Sequence variants of a minibinder against ribosome-binding factor A

The target is ribosome-binding factor A from Acidobacteriota.

Target sequence: MSTRTDRVSDLIKGEISRLLLREVRDPRVGFVTITGATVSPDLKNVRVFVSILGEPQARQDSLNALNSAVGYFKRMLFRNLRLRFAPTVLFRLDESLDRGDRIERVLREIHDGQRAAGDPGEEE

Starting binder sequence: SKEERIRLLKKLIIATEKGDEKKTKKTLKKLIKVADAADPNDVNAIMILRNADGLYGRLERGIPLPSLRKSIIGDAALHIYSLQ

Co-folded model of the target and the binder:
Amino acid sequence: MSTRTDRVSDLIKGEISRLLLREVRDPRVGFVTITGATVSPDLKNVRVFVSILGEPQARQDSLNALNSAVGYFKRMLFRNLRLRFAPTVLFRLDESLDRGDRIERVLREIHDGQRAAGDPGEEE
Amino acid sequence: SKEERIRLLKKLIIATEKGDEKKTKKTLKKLIKVADAADPNDVNAIMILRNADGLYGRLERGIPLPSLRKSIIGDAALHIYSLQ
Repeated sequence: MSTRTDRVSDLIKGEISRLLLREVRDPRVGFVTITGATVSPDLKNVRVFVSILGEPQARQDSLNALNSAVGYFKRMLFRNLRLRFAPTVLFRLDESLDRGDRIERVLREIHDGQRAAGDPGEEE
Repeated sequence: SKEERIRLLKKLIIATEKGDEKKTKKTLKKLIKVADAADPNDVNAIMILRNADGLYGRLERGIPLPSLRKSIIGDAALHIYSLQ
């Protein structure tokens, strides 16, 4: 069962995702996937882990753009979720060494399914 | 549902690998519809919606599929992984 921090963490992750969808217009912010997030027990600090596709410099530019906007995220979380305290937000790249392995594993599974099926689930 | 999103994401990868722009666009539209109908607090669905909408728009404005291939395939694969 989720604790209070888990429930608030889910609300914060959802709202950050919605803000990324609707409000972030910075062209440096490319294709971002949220891979994880942590919220401190006192609910005052949020770390958001992201995977950003592109060349290393473009990924860093996207991360920098996100972190230059953390004041915006802090303000919108406080306002939109009616939190008792405005949480400090920090974006980090997901530098997991197995990210490429995750992609390759999924692709291998898809390609293996195509071979095994002979007619790989083509549907209208 | 999560199963429907996974199925569409797999279709998207296959169509993009084949260079089938028409099927890639069609699958992106279906993904947008399915993700938009999901729980508004479902982070995976929200990010799928954002990224699929952006990719669909680029294709509609004439950016060629080969220029987007890595982004489509990588993004879709990570979303599949996060759902499993």

Nothing here has been assayed; all structures and effects on binding are computed predictions.

Trial 1. Lys18Glu reverses a charge in the binder's first helix, where the lysine makes no lasting contact with the target. Following this edit, the complex is predicted to be about equally stable, and the starting design remains the current lead. The glutamate finds no steady partner either, which probably explains why the charge matters little.

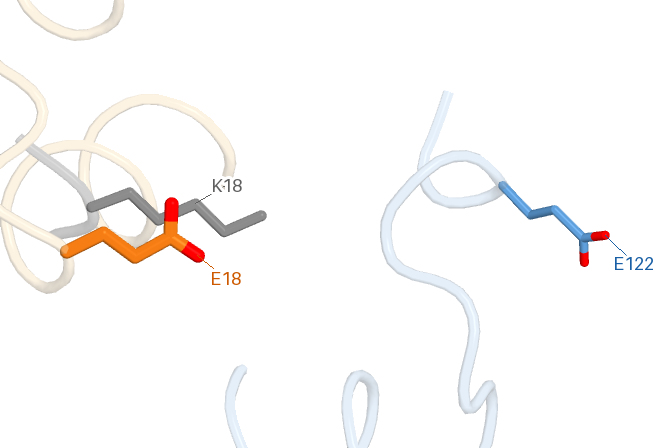
Binder edit Lys18Glu with target Glu122, showing the old side chain in gray, the new one in orange and the target in blue. These views use one predicted model apiece and draw its polar contacts as dashes; the discussion ignores those that don't recur across predictions.

Trial 2. Ala77Asp replaces a small side chain in the binder's fourth helix that rests against target Ile103 and Val106. The edit tends to worsen predicted binding and is dropped. The variant cannot be placed reliably on the target, plausibly because a larger, charged group fits poorly against these hydrophobic residues.

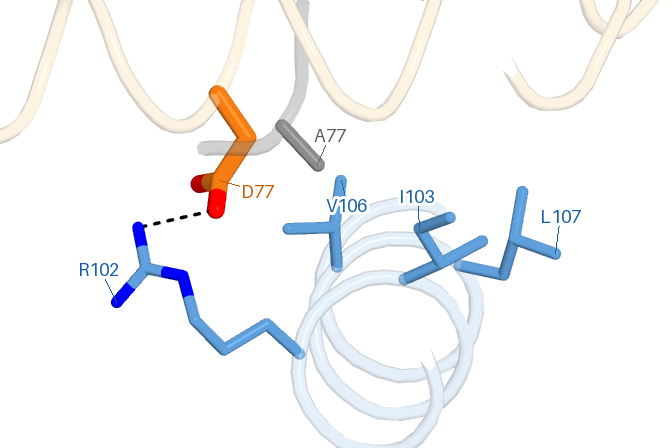
Binder edit Ala77Asp with target Arg102, Ile103, Val106 and Leu107.

Trial 3. Asn51Pro falls in the binder's third helix, where the asparagine lies against target Phe31 and forms a hydrogen bond with the backbone of target Val32. Introducing it is expected to lower binding, so the asparagine stays. No dependable arrangement emerges for the complex. Proline cannot supply that side-chain bond and, lacking a backbone amide hydrogen, may also distort the helix.

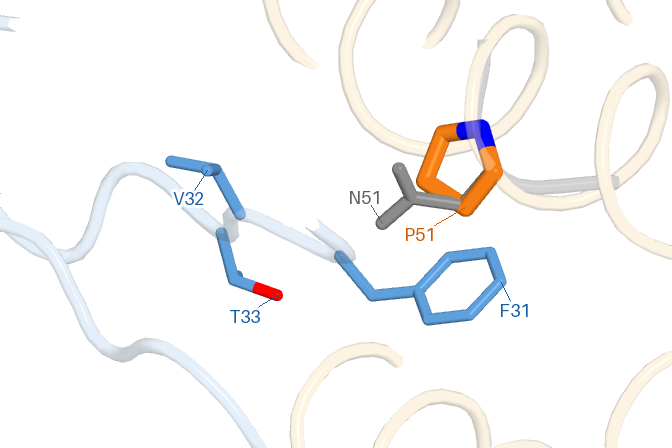
Binder edit Asn51Pro, superimposed on the earlier design's pose, with target Phe31, Val32 and Thr33.

Trial 4. Lys23Ala and His79Asp are made together. The lysine, in the binder's second helix, grazes target Glu122, and the histidine, in the fourth, grazes target Thr33. The prediction is that the pair reduces binding, and neither is kept. The new contacts are uncertain. Aspartate may be costly to desolvate near the target and is a poor helix former, but the two effects cannot be separated.

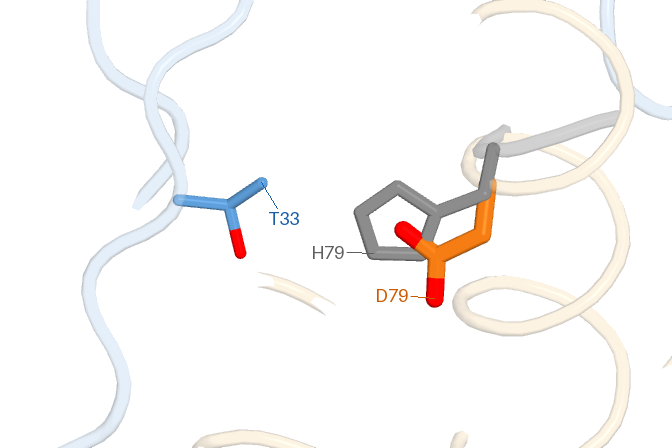
Binder edit His79Asp with target Thr33.

Trial 5. Ile73Phe enlarges a residue of the binder's fourth helix that meets target Leu107. Upon this edit, the complex is predicted to form less readily, and the isoleucine is retained. The binding geometry is unresolved. Since both side chains are hydrophobic, the likely difficulty is the size and flat shape of the ring.

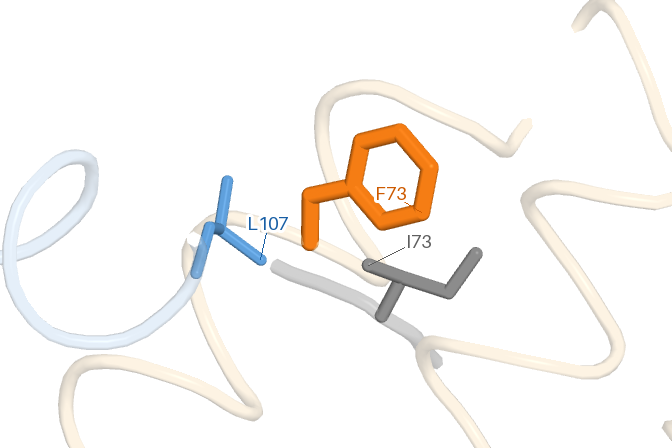
Binder edit Ile73Phe with target Leu107.

Trial 6. Ala77Ile returns to the binder alanine beside target Ile103 and Val106, this time with a branched hydrophobic residue. The binder carrying it underperforms the current lead in predicted binding and is set aside. Its position on the target is uncertain. With both aspartate and isoleucine disfavored, limited room is the simplest shared explanation.

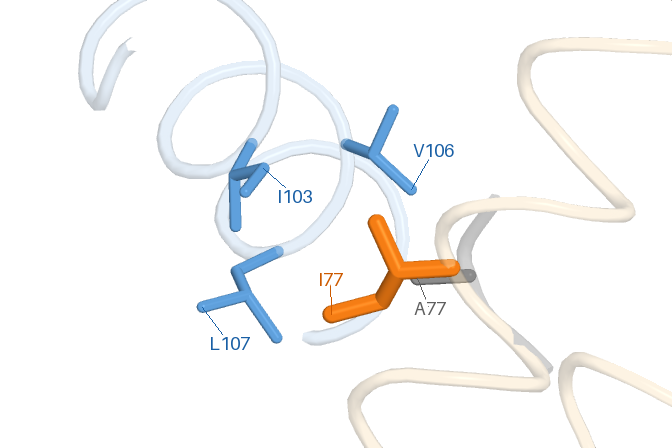
Binder edit Ala77Ile with target Ile103, Val106 and Leu107.

Trial 7. Arg58Asp is paired with Tyr81Gln. The arginine, in the binder's third helix, contacts target Phe31, while the tyrosine, in the fourth, contacts target Arg102 and Val106. Following these edits, the modelled complex is less stable, and both are discarded. No trustworthy contacts can be assigned. Each edit removes a broad packing surface, so either or both could be responsible.

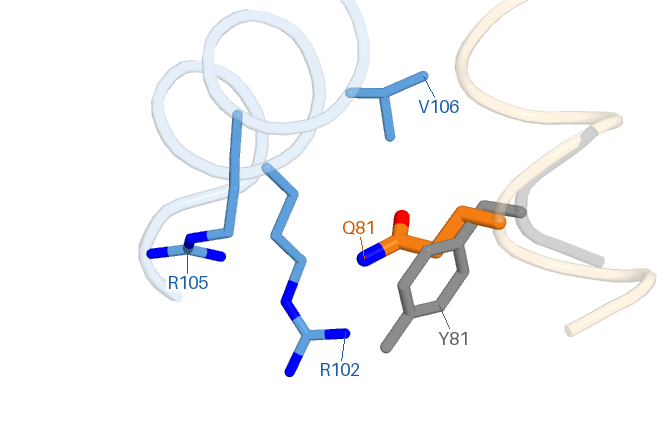
Binder edit Tyr81Gln with target Arg102, Arg105 and Val106.

Trial 8. Consider Ile46Asp, at a position in the binder's third helix that nestles against target Ser17, Arg18 and Leu21. It tends to worsen computed binding and is not carried forward. The variant has no well-defined placement. Aspartate could in principle pair with the target's arginine, but losing hydrophobic contact and burying a charge probably cost more.

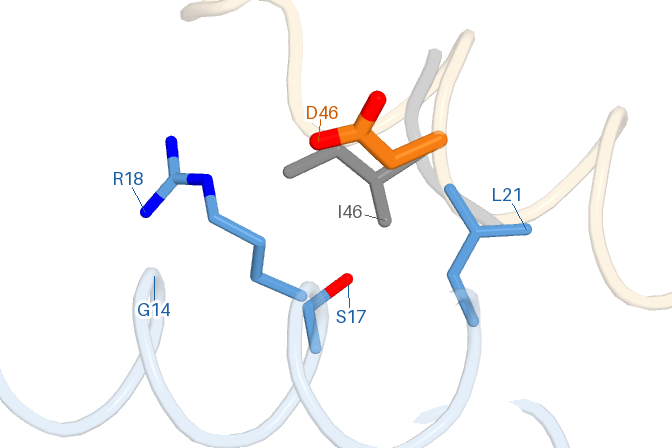
Binder edit Ile46Asp with target Gly14, Ser17, Arg18 and Leu21.

Trial 9. Gly54Met adds a side chain to the binder's third helix, where the glycine has no regular target partner. Introducing it is predicted to raise binding, and this variant becomes the current lead. The methionine reaches target Gly30 and Phe31, and binder Met47 gains a contact with target Thr33. The long, flexible side chain probably fills vacant space over the target loop, and replacing glycine may also steady the helix.

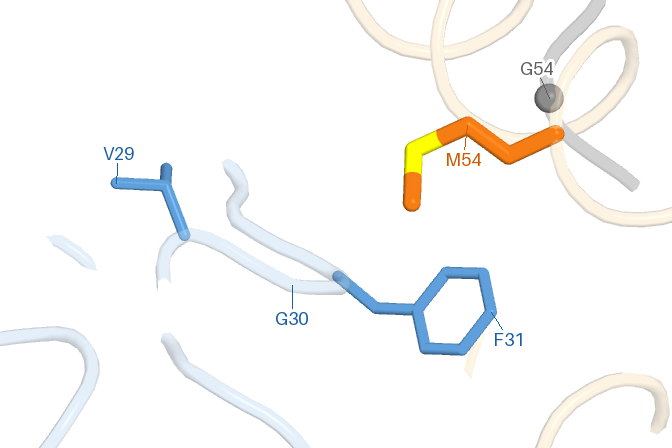
Binder edit Gly54Met with target Val29, Gly30 and Phe31.

Trial 10. Leu55Arg changes the next binder residue, a leucine that leans on target Phe31. The prediction is a large reduction in binding, and the edit is rejected. The complex cannot be modelled with confidence. A plausible reading is that this side of the ring needs compact hydrophobic cover, which a long, charged side chain supplies poorly.

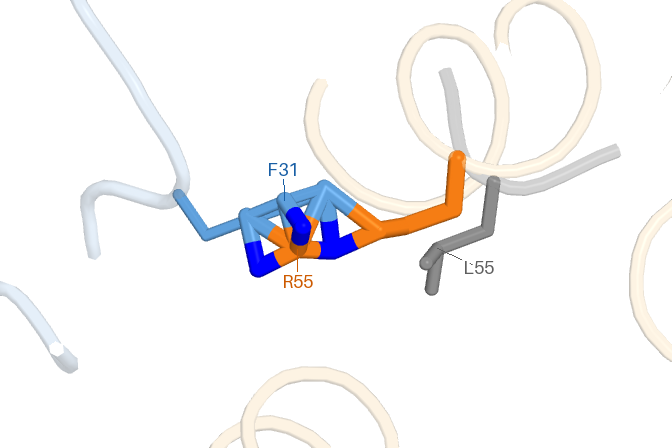
Binder edit Leu55Arg with target Phe31.

Trial 11. Met54Val shortens the binder side chain that covers target Gly30 and Phe31. Upon this edit, the complex is expected to form less readily, so methionine stays. Valine holds no steady contact with the target; binder Met47 also loses target Thr33, and binder Asp75 loses target Leu53. Like glycine, valine seems too short to span the gap, suggesting that hydrophobicity helps here only with sufficient reach.

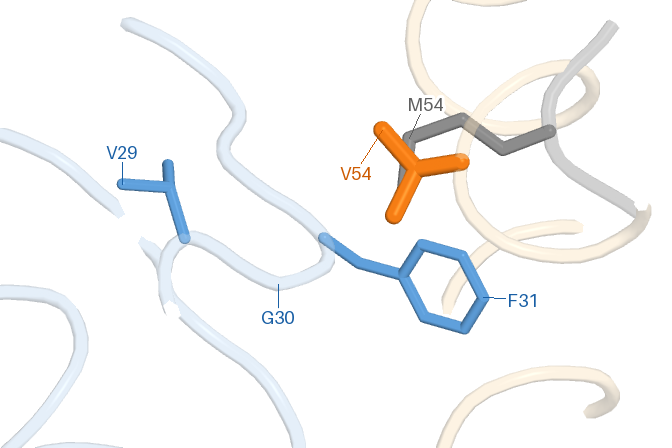
Binder edit Met54Val with target Val29, Gly30 and Phe31.

Trial 12. Val43Leu accompanies Tyr81Phe. The valine, in the binder's third helix, touches target Lys13, and the tyrosine now lies against target Leu97, Arg102 and Val106. This binder falls far short of the current lead in predicted binding, and neither edit is retained. Its contacts cannot be established. Leucine may crowd its site, or the tyrosine hydroxyl may matter, but the pairing leaves the cause open.

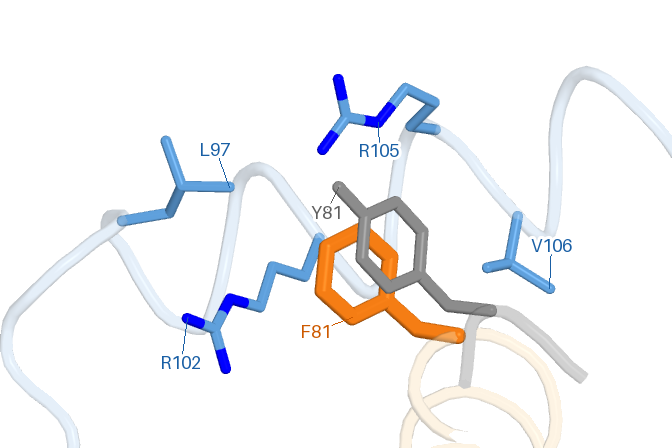
Binder edit Tyr81Phe with target Leu97, Arg102, Arg105 and Val106.

Trial 13. Lys23His alters the binder lysine that, in the current lead, only brushes target Glu123 and Glu124. Following the edit, the predicted stability of the complex is about the same, and the current lead stands. Histidine makes no persistent target contact, so the lysine's approach to the acidic tail probably contributes little.

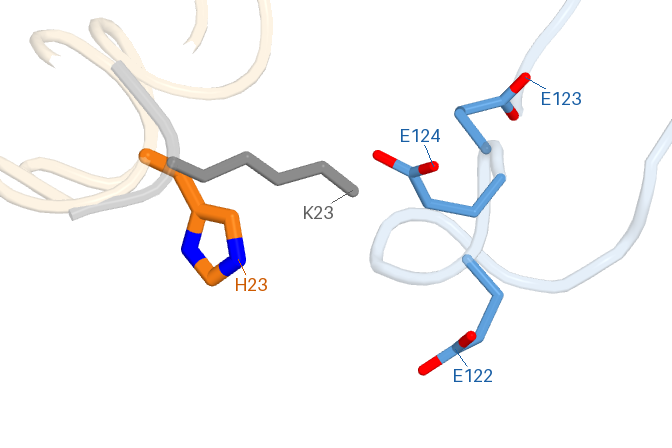
Binder edit Lys23His with target Glu122, Glu123 and Glu124.

Trial 14. Consider Asp53Met together with Ser71Leu. The aspartate, in the binder's third helix, has no steady target partner, while the serine, in the fourth, touches target Phe31. The pair greatly improves predicted binding, and both edits join Gly54Met in the current lead. Binder Leu71 spans target Phe31 and Leu53, and binder Met53 just reaches target Leu21, although binder Leu78 loses contact with target Ile103. Wider hydrophobic coverage and the removal of a charge near the interface may both help; neither edit is tested alone.

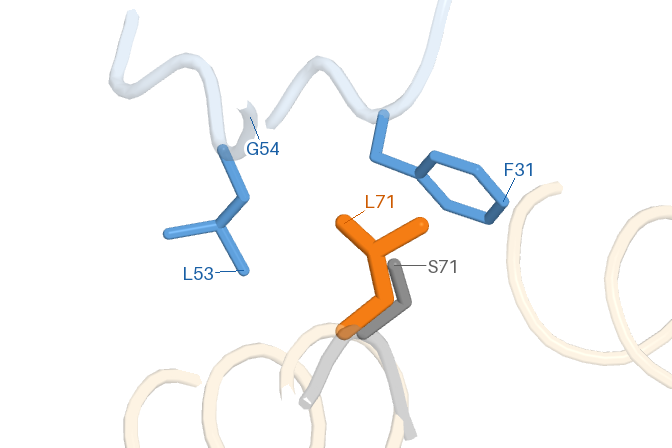
Binder edit Ser71Leu with target Phe31, Leu53 and Gly54.

Trial 15. Arg50Glu reverses a charge in the binder's third helix. The arginine forms hydrogen bonds with the target backbone at Leu20, Val29 and Gly30, and lies along target Leu20 and Leu21. Introducing the edit is predicted to lower binding sharply, and it is dropped. No reliable bound structure results. Arginine can donate hydrogen bonds to backbone carbonyls, whereas charged glutamate cannot, which probably accounts for the loss.

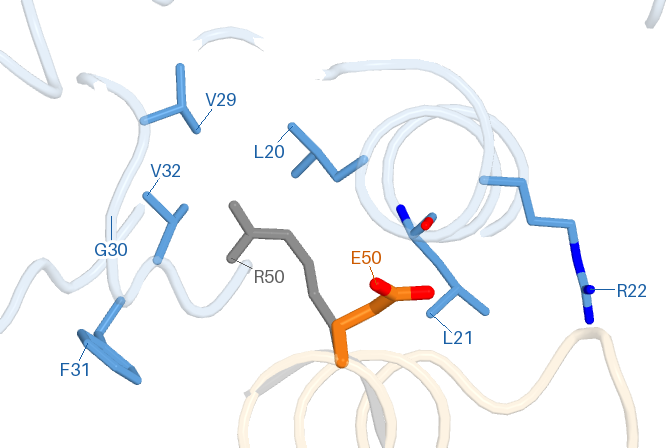
Binder edit Arg50Glu, superimposed on the earlier design's pose, with target Leu20, Leu21, Val29 and Gly30.

Trial 16. Asn51Thr places a branched polar residue where the binder's asparagine contacts target Phe31. The prediction is much weaker binding, so asparagine is kept. Threonine still touches that ring, while binder Leu78 regains target Ile103 and binder His79 loses target Thr33. These shifts do not readily explain so large an effect. Both threonine and proline lack the side-chain amide that bonds to target Val32 in the starting design, although that bond is not evident in the current lead.

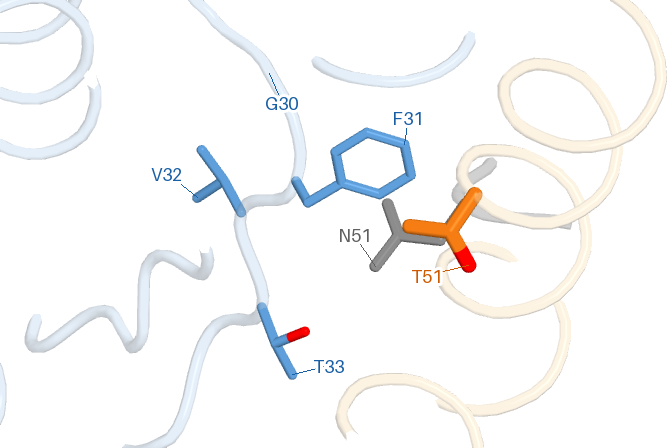
Binder edit Asn51Thr with target Gly30, Phe31, Val32 and Thr33.

Trial 17. Ile14Tyr is combined with Asn41Lys. The isoleucine, in the binder's first helix, contacts target Ile110, Gln114 and Pro120, and the asparagine, in a binder loop, forms a hydrogen bond with target Arg18. Upon these edits, the complex is predicted to form far less readily, and both are discarded. The tyrosine keeps target Ile110 and Pro120 but loses Gln114, and the lysine merely skims target Arg18. Binder Ile13 and His79 lose target Ile110 and Thr33, respectively, while binder Leu78 gains target Leu53, Arg99 and Ile103. Trading a hydrogen bond for neighboring positive charges may be costly, as may the bulkier ring, but their shares are unknown.

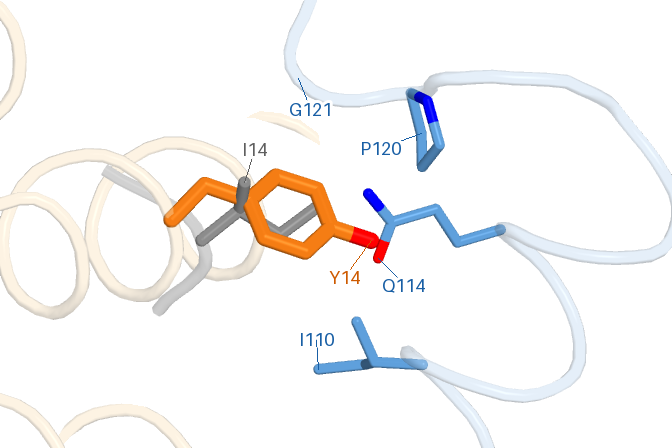
Binder edit Ile14Tyr with target Ile110, Gln114, Pro120 and Gly121.

Trial 18. Ser82Leu replaces a serine in the binder's fourth helix that has no sustained contact with the target. The binder carrying it outperforms the current lead in predicted binding and takes its place. The leucine meets target Thr35, and binder Leu78 gains target Leu97 and Ile103, while binder Ile13 and Ala77 lose target Ile110 and Ile103, respectively. The larger side chain probably extends the packing onto the target strand, and may also stabilize its own helix.

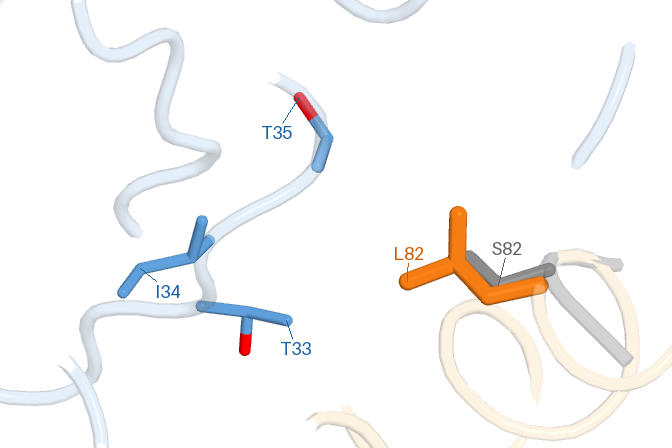
Binder edit Ser82Leu with target Thr33, Ile34 and Thr35.

The best design overall carries Asp53Met, Gly54Met, Ser71Leu and Ser82Leu. It is predicted to bind far better than the starting design, and its interface is modelled with confidence.

Final binder sequence: SKEERIRLLKKLIIATEKGDEKKTKKTLKKLIKVADAADPNDVNAIMILRNAMMLYGRLERGIPLPSLRKLIIGDAALHIYLLQ

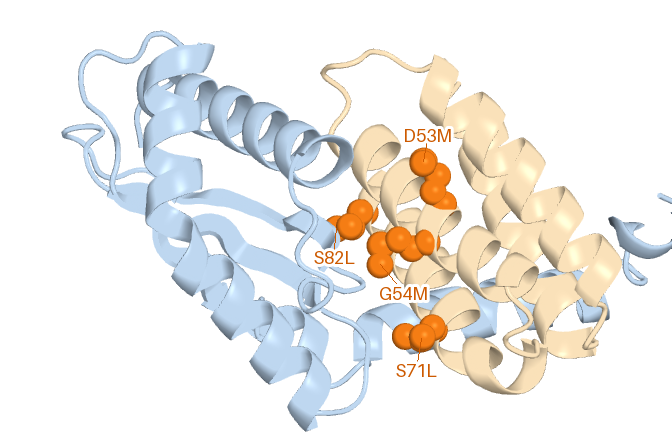
The whole final complex, with the target in pale blue, the binder in pale orange and the side chains that differ from the start as orange spheres.

Taken together, the predictions favor a binder whose third and fourth helices surround target Phe31 with hydrophobic surface. On the binder, this means a long side chain such as methionine at 54, leucine at 55, and Leu71 paired with Met53, with Leu82 extending the interface to target Thr35. The favored polar anchors are binder Arg50 and Asn51, both bonded to the target backbone in the final model. Against the target's helices, the predictions prefer isoleucine at binder positions 46 and 73 and a small alanine at 77. Binder Ile14, Asn41, Val43, Arg58, His79 and Tyr81 also line the interface, though the case for keeping them rests on paired edits.

The predictions disfavor charges at the binder's hydrophobic positions 46, 55 and 77, extra bulk at 73 and 77, a short residue at 54, glutamate at 50, and proline or threonine at 51. The predicted gains come from hydrophobic side chains placed where glycine or small polar residues leave nearby target surface uncovered.